Residue swaps in a minibinder directed against YdaS

The target was the DNA-binding transcriptional regulator YdaS (Cro superfamily) from Hyphomicrobiales.

Target sequence: MNVVLAFALRKAGGRIALAKKLNISPQAISQWREVPVHRVLEIERITGLSRSDLRPDIYPPHDDPRSVA

Starting minibinder sequence: SLEEEIEEAEDLIKEAEKNKDESKFDEMMMKTIKLIMRIPDPEIEEAFERFMEKLEHTEDEINNLIEFLKEMLKILKKKLKKKKKKKN

Folding the sequences together gives this model.
């Protein structure tokens, strides 16, 4: 799994906590290499990490004062 | 450039040591993550995984981040040394 996904998991309270919030198994999360495209906005809501931080390849970075460059 | 990434890592270490304010951990972590993502390196990614696992067992998050940043800095300097040898 990539580094931003690992941090998103911590922000959510861990793999089990995120799995509960997403209504999926913790095992499903264990297979992720990166935040899945269809989960980005939901994980943004859960963790507070911006969609452009979670998947910059899909969501271009924004000029956000809270986004430290 | 690798030199710029090394300077940025050094600046992050200085900022973290200066404040040691746990309320700044998330901000410092995102800066660290953005740096890692610019330098895809399996050794750095493995070190980051070990650091993240260690965080589950500590409340001293800033000091653990500093330890990781120093380890990453060593890896980056090793890469720079190897890059300079190939230019000769």
């Amino acid at each position: 799994m990539n580094v931003v996904l690992a941090f998103a998991l911590r922000k959510a309270g861990g793999r089990i906590a995120l799995a509960k919030k997403l209504n999926i198994s913790p095992q499903a999360i264990s297979q992720w290499r990166e935040v899945p495209v269809h989960r980005v906005l939901e994980i943004e809501r859960i963790t507070g990490l911006s969609r452009s931080d979670l998947r910059p390849d899909i969501y271009p970075p924004h000029d956000d004062p809270r986004s430290v460059a | 450039s690798l030199e710029e990434e090394i300077e940025e890592a050094e600046d992050l270490i200085k900022e973290a040591e200066k404040n040691k304010d746990e309320s700044k951990f998330d901000e410092m972590m995102m800066k660290t993550i953005k740096l890692i993502m610019r330098i895809p390196d399996p050794e750095i990614e493995e070190a980051f995984e070990r650091f993240m696992e260690k965080l589950e067992h500590t409340e001293d998050e800033i000091n653990n981040l500093i330890e990781f940043l120093k380890e990453m800095l060593k890896i980056l300097k090793k890469k720079l040394k190897k890059k300079k040898k190939k230019k000769n």

All structures and binding effects described here were computed, and would have to be confirmed by experiment.

1. M30L+F48N underperformed in silico against the starting design, which remained the template, the best design so far and the basis for the next step. On binder helix 2, L30 lay against target F7, L49 and D53, as methionine had. On helix 3, F48 had rested on target V3, whereas N48 hardly reached it. Exchanging an aromatic ring for a small amide probably left this valine poorly covered, although the two swaps were not tested separately.

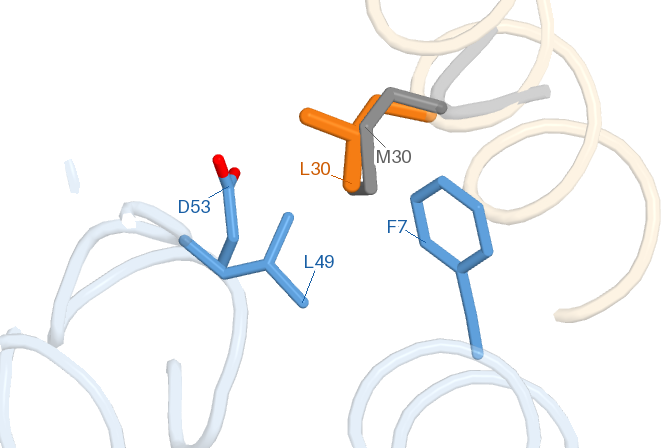
M30L beside target F7, L49 and D53, with the old side chain in gray, the new one in orange and target residues in blue. Here and below, any dashes link polar atoms that lie close in one sampled model; only those that persist from model to model count as bonds in the text.

2. F48Y+L55D was predicted to be neutral and was not adopted. Y48 preserved the ring contact with target V3 and added a hydrogen bond to its backbone, while D55 largely gave up the leucine's contact with target R10. Binder F25 also replaced D26 against target F7. Position 48 thus appeared to accept another aromatic residue, though a gain there may have offset a loss at 55.

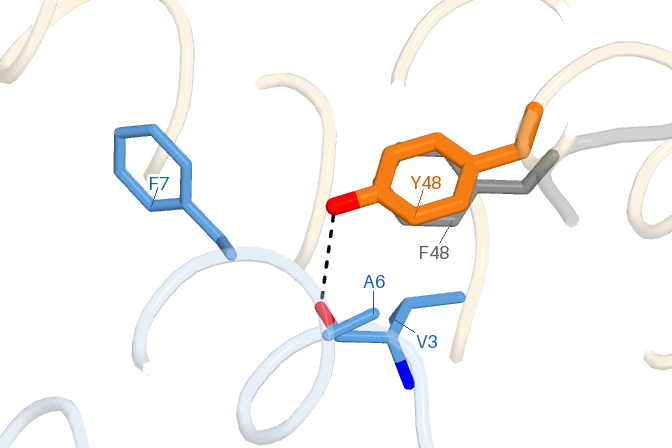
F48Y with target V3, A6 and F7.

3. K18Q left predicted affinity essentially unchanged, and the template was kept. Neither lysine nor glutamine at this helix 1 position made a lasting contact with the target, consistent with the charge mattering little.

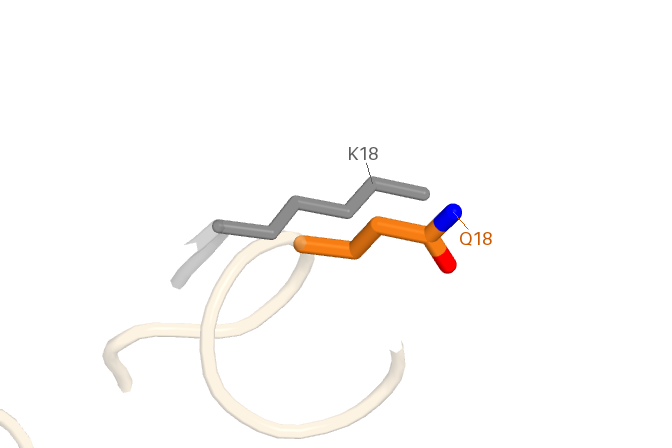
K18Q, with no target residue near enough to be drawn.

4. E3P outperformed the template in silico and was carried forward. Binder position 3, at the start of helix 1, had no stable target contact before or after, so the interface did not explain the gain. Proline is often well accommodated in the first turn of a helix and may have favored the binder's own fold.

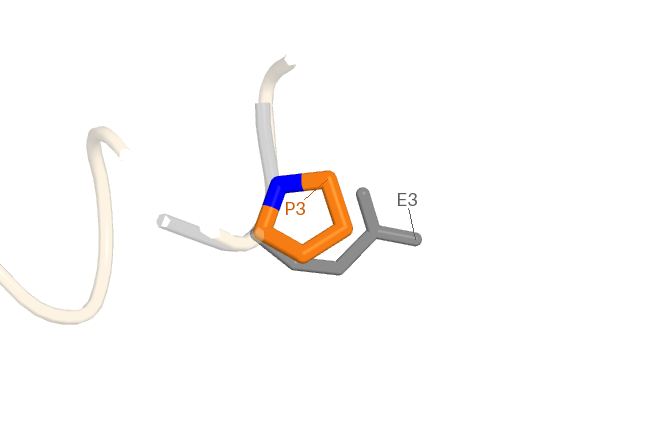
E3P, with no target residue in drawing range.

5. With D26S+I36F, predicted affinity fell sharply, and both helix 2 swaps were discarded. D26 had lain against target F7 and K11, forming a salt bridge with the lysine, and I36 had contacted target V3. The variant could not be placed reliably on the target, so its contacts were unknown. Serine removed a complementary charge and phenylalanine may have been too bulky, but neither could be singled out.

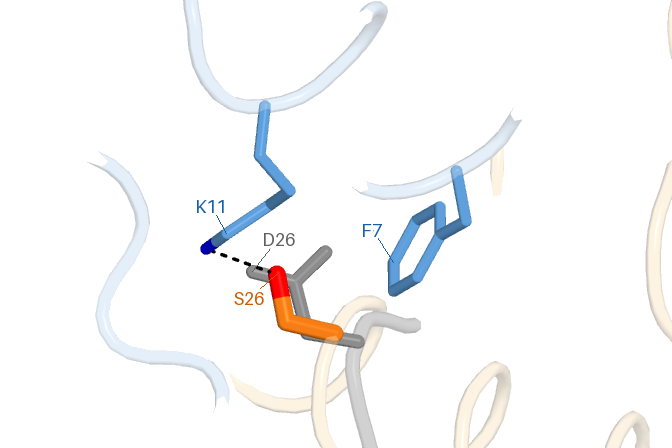
D26S with target F7 and K11.

6. K34R+M37R was predicted to be beneficial, and both helix 2 swaps entered the template. R34 maintained the lysine's salt bridge to target D53. At position 37, methionine had touched target V3, whereas arginine hydrogen-bonded to the backbone of target D53 and lay against P56 in the nearby target loop. Arginine can plausibly serve both roles because it carries hydrogen-bond donors at the end of a long aliphatic stem. The new contacts pointed to R37 as the source of the gain, without excluding R34.

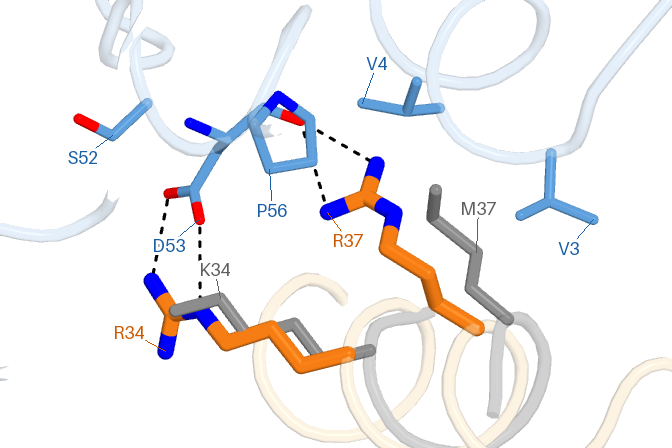
M37R and K34R with target V3, V4, D53 and P56.

7. M30K+L55I+E61Q underperformed by a wide margin in silico and was rejected. K30 still reached target L49 but lost the methionine's contacts with target F7 and D53. I55 stayed against target R10 and hydrogen-bonded to it through the binder backbone, while Q61 on helix 4 replaced a salt bridge to that arginine with a hydrogen bond and packing. A charge introduced beside the hydrophobic F7 was a likely liability, although the other swaps may have contributed.

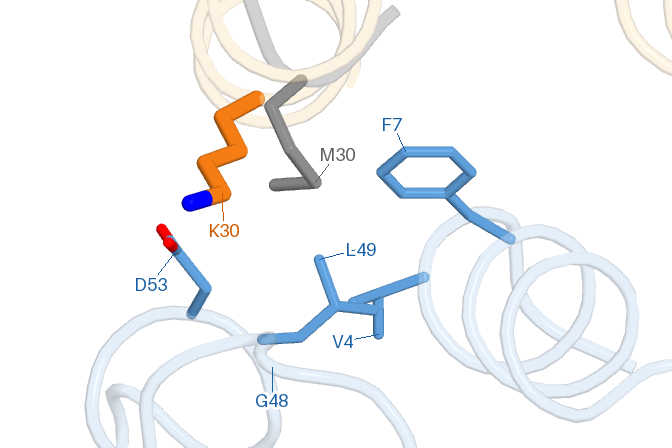
M30K with target V4, F7, L49 and D53.

8. I33Q+E56V was predicted to be strongly deleterious, so the template stood. Binder I33 on helix 2 had sat among target V3, V4 and F7, whereas E56 on helix 3 had only grazed target R10. No dependable bound arrangement emerged for the variant. From the old contacts, the likelier cause was a polar amide placed in the middle of a nonpolar patch.

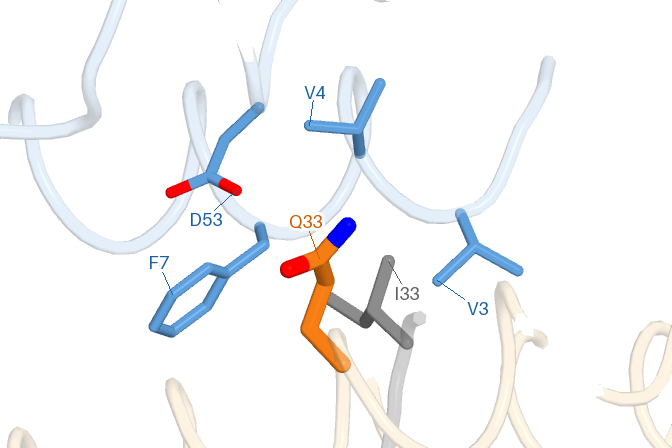
I33Q with target V3, V4, F7 and D53.

9. I33M+R34Q+L55F caused a steep fall in predicted affinity and was not retained. The binding geometry was again uncertain. The swaps put a flexible side chain in place of the branched isoleucine at target V3, V4 and F7, removed the charge paired with target D53, and enlarged the residue beside target R10. Any of these might have disrupted the fit.

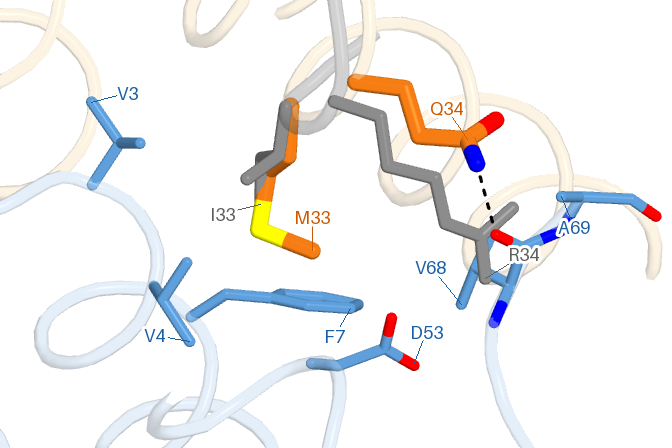
I33M and R34Q with target V3, V4, F7 and D53.

10. Predicted affinity rose with K18Q+E49L, which became the template. Q18 still had no persistent target contact. On helix 3, binder L49 brushed target M1, N2 and A6, where glutamate had made no regular contact, and binder E45 came to rest against target V3. Because K18Q alone had been neutral on an earlier template, E49L was the probable contributor, perhaps by offering a less polar surface to the target's N-terminal region.

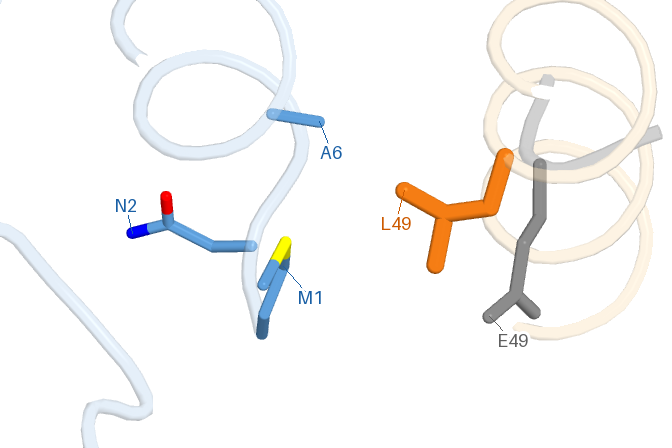
E49L with target M1, N2 and A6.

11. E5Y+N64T was predicted to be harmful and was dropped. Neither position, on helices 1 and 4 respectively, engaged the target consistently in either form. Elsewhere, binder E56 gained a salt bridge to target R10 and binder E45 lost contact with target V3. These indirect shifts gave no clear explanation for the result.

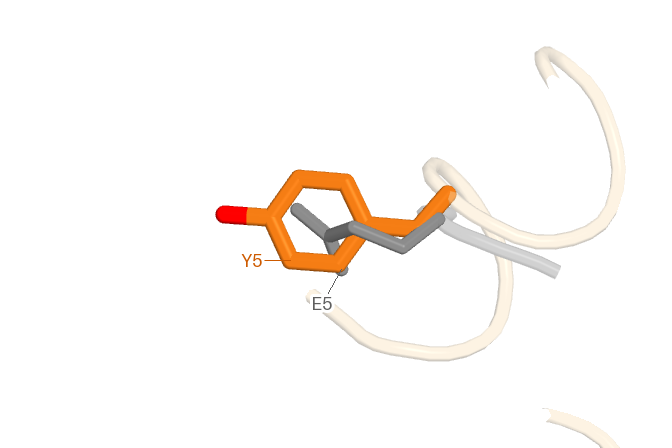
E5Y, with no target residue close enough to appear.

12. M29F+M30Q greatly underperformed the template in silico and was set aside. Both helix 2 methionines had contacted target F7, and M30 had also reached target L49 and D53. The new complex was too uncertain for contacts to be assigned. Crowding by the ring at 29, added polarity at 30, or both may have spoiled the fit around F7.

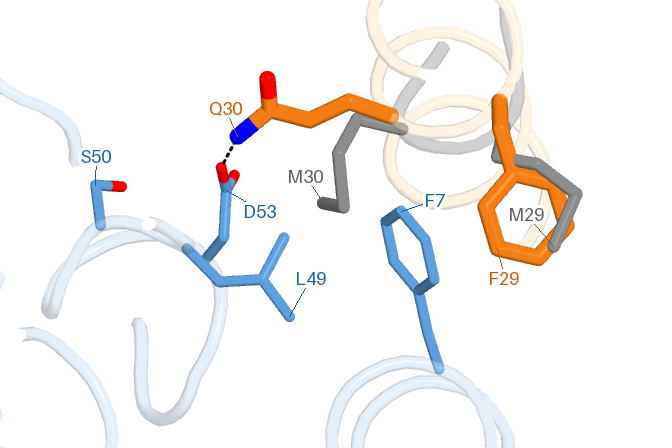
M30Q and M29F with target F7, L49 and D53.

13. I75L was predicted to be harmless, but offered no advantage and was not kept. Both isomers at this helix 4 position lacked sustained target contacts, and the exchange conserved size and hydrophobicity.

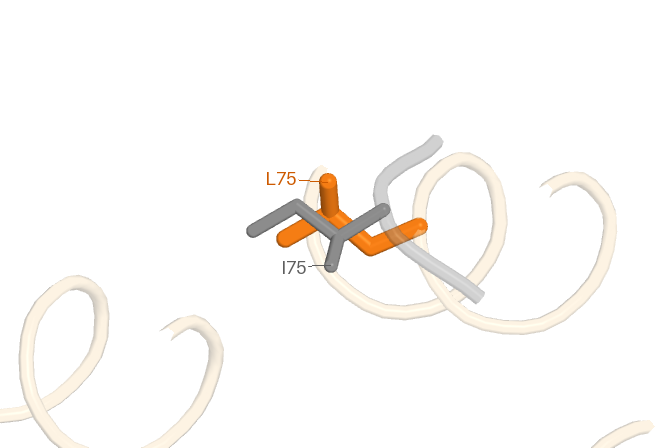
I75L, with no target residue near enough to show.

14. Predicted affinity fell with E27P+R37Q+K79L, leaving the template unchanged. R37 had lain against target V4 and P56 and hydrogen-bonded to the backbone of target D53; the shorter Q37 only skimmed these residues. Binder positions 27 and 79 held no steady contacts. The result agreed with a need for arginine's reach, although proline at 27 could also have strained helix 2.

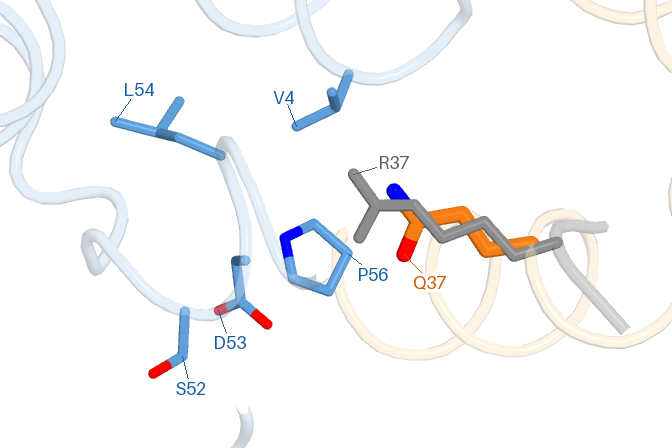
R37Q with target V4, D53 and P56.

15. M28W+M29V+E61I was predicted to be helpful, and all three swaps were carried forward. V29 maintained contact with target F7, while W28, like the methionine before it, did not engage the target. I61 gave up the salt bridge to target R10 and scarcely met that residue. Binder M30 also lost contact with target L49, as did binder M52 with R10. The contacts therefore did not account for the gain, but the salt bridge from position 61 was evidently dispensable in this setting.

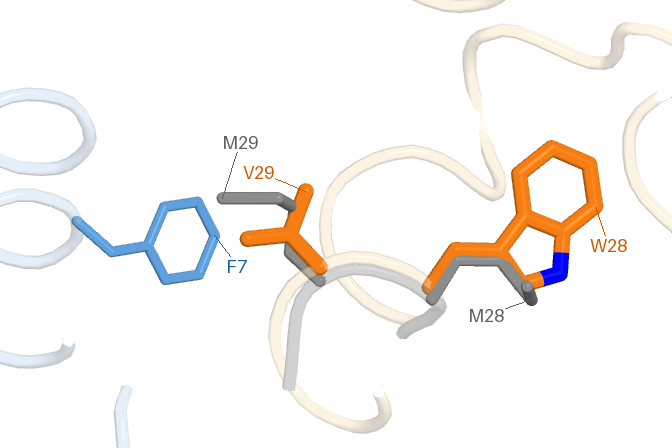
M29V and M28W with target F7.

16. D26V+M52L+L55R underperformed in silico and was not adopted. V26 stayed against target F7 and K11 but could not form the salt bridge. L52 preserved the methionine's contacts with target A6 and F7 and added a backbone hydrogen bond to target R10, and binder M30 regained target L49. R55 lost the leucine's contact with R10, possibly through repulsion between like charges. Poorer charge complementarity with R10 and K11 may have outweighed the additions.

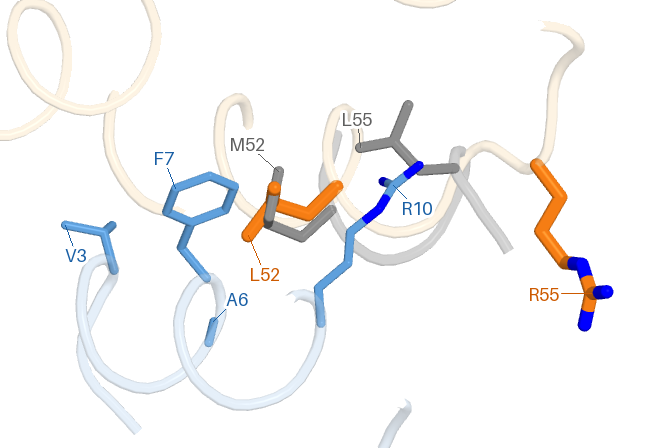
M52L and L55R with target A6, F7 and R10.

17. F25L+M30V was predicted to be deleterious, and the template was retained. F25 on helix 2 had only a marginal contact with target R10, which L25 lacked. M30 had fitted against target V4, F7 and D53, whereas V30 made only glancing contact with target F7, L49 and D53. Valine was probably too short to span this surface, though an effect of F25L could not be excluded.

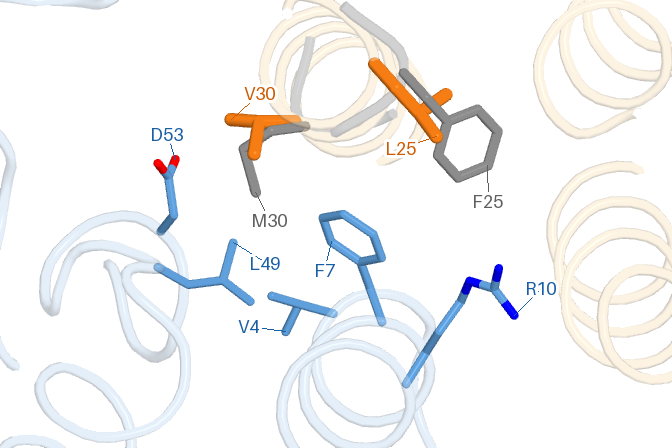
M30V and F25L with target V4, F7, R10, L49 and D53.

18. With F48D alone, predicted affinity fell steeply, and the swap was rejected. D48 still touched target V3, but the surrounding interface shifted: binder R37, E45 and M52 lost contact with target V4, V3 and F7, respectively. New contacts from binder M30 to target L49, binder M52 to target V3 and the binder L55 backbone to target R10 did not compensate. A small carboxylate was presumably costly to bury against valine, and the ring may also have supported the binder's helices.

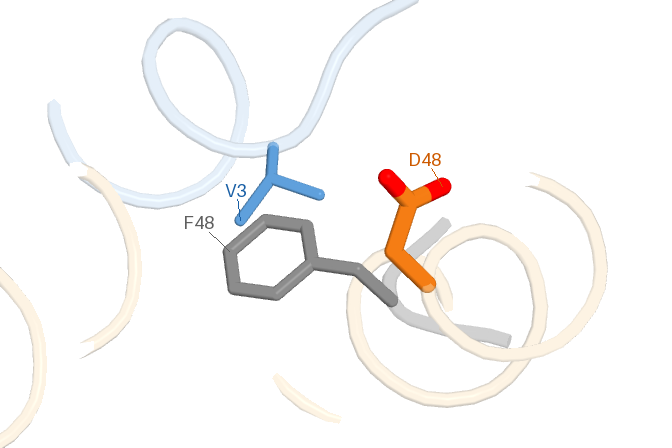
F48D with target V3, the old binder laid onto the new pose.

The best design overall was the template from step 15, which carried E3P+K18Q+M28W+M29V+K34R+M37R+E49L+E61I and far outperformed the starting design in silico. Its interface was predicted with confidence.

Final sequence: SLPEEIEEAEDLIKEAEQNKDESKFDEWVMKTIRLIRRIPDPEIEEAFLRFMEKLEHTEDIINNLIEFLKEMLKILKKKLKKKKKKKN

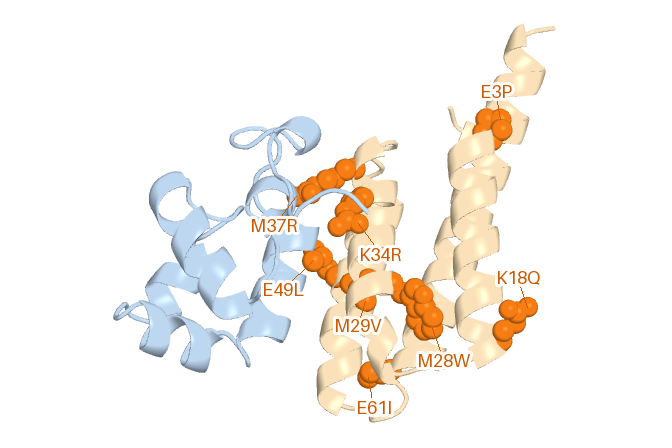
The whole final complex, with the target in pale blue, the binder in pale orange and side chains that differ from the start as orange spheres.

The predictions favored a binder that covered the hydrophobic patch of target V3, V4 and F7 with nonpolar side chains from helices 2 and 3. These were isoleucine at 33, a long methionine at 30, valine or methionine at 29, and an aromatic residue at 48, where a single swap gave the most direct evidence. Binder M52 and L55 extended this surface to target A6 and R10, and leucine at binder position 49 appeared helpful at its edge.

Around the patch, the predictions favored complementary polar groups: aspartate at 26 for target K11, a basic residue at 34 for target D53, and arginine at 37 to reach the D53 backbone and target P56. They disfavored designs with small polar or charged residues at 48, polar residues at 30 or 33, shorter side chains at 30 or 37, phenylalanine at 29 or 36, or no negative charge at 26. Most of these preferences were inferred from combined swaps, and the predicted gain from E3P indicated that positions outside the interface could also matter.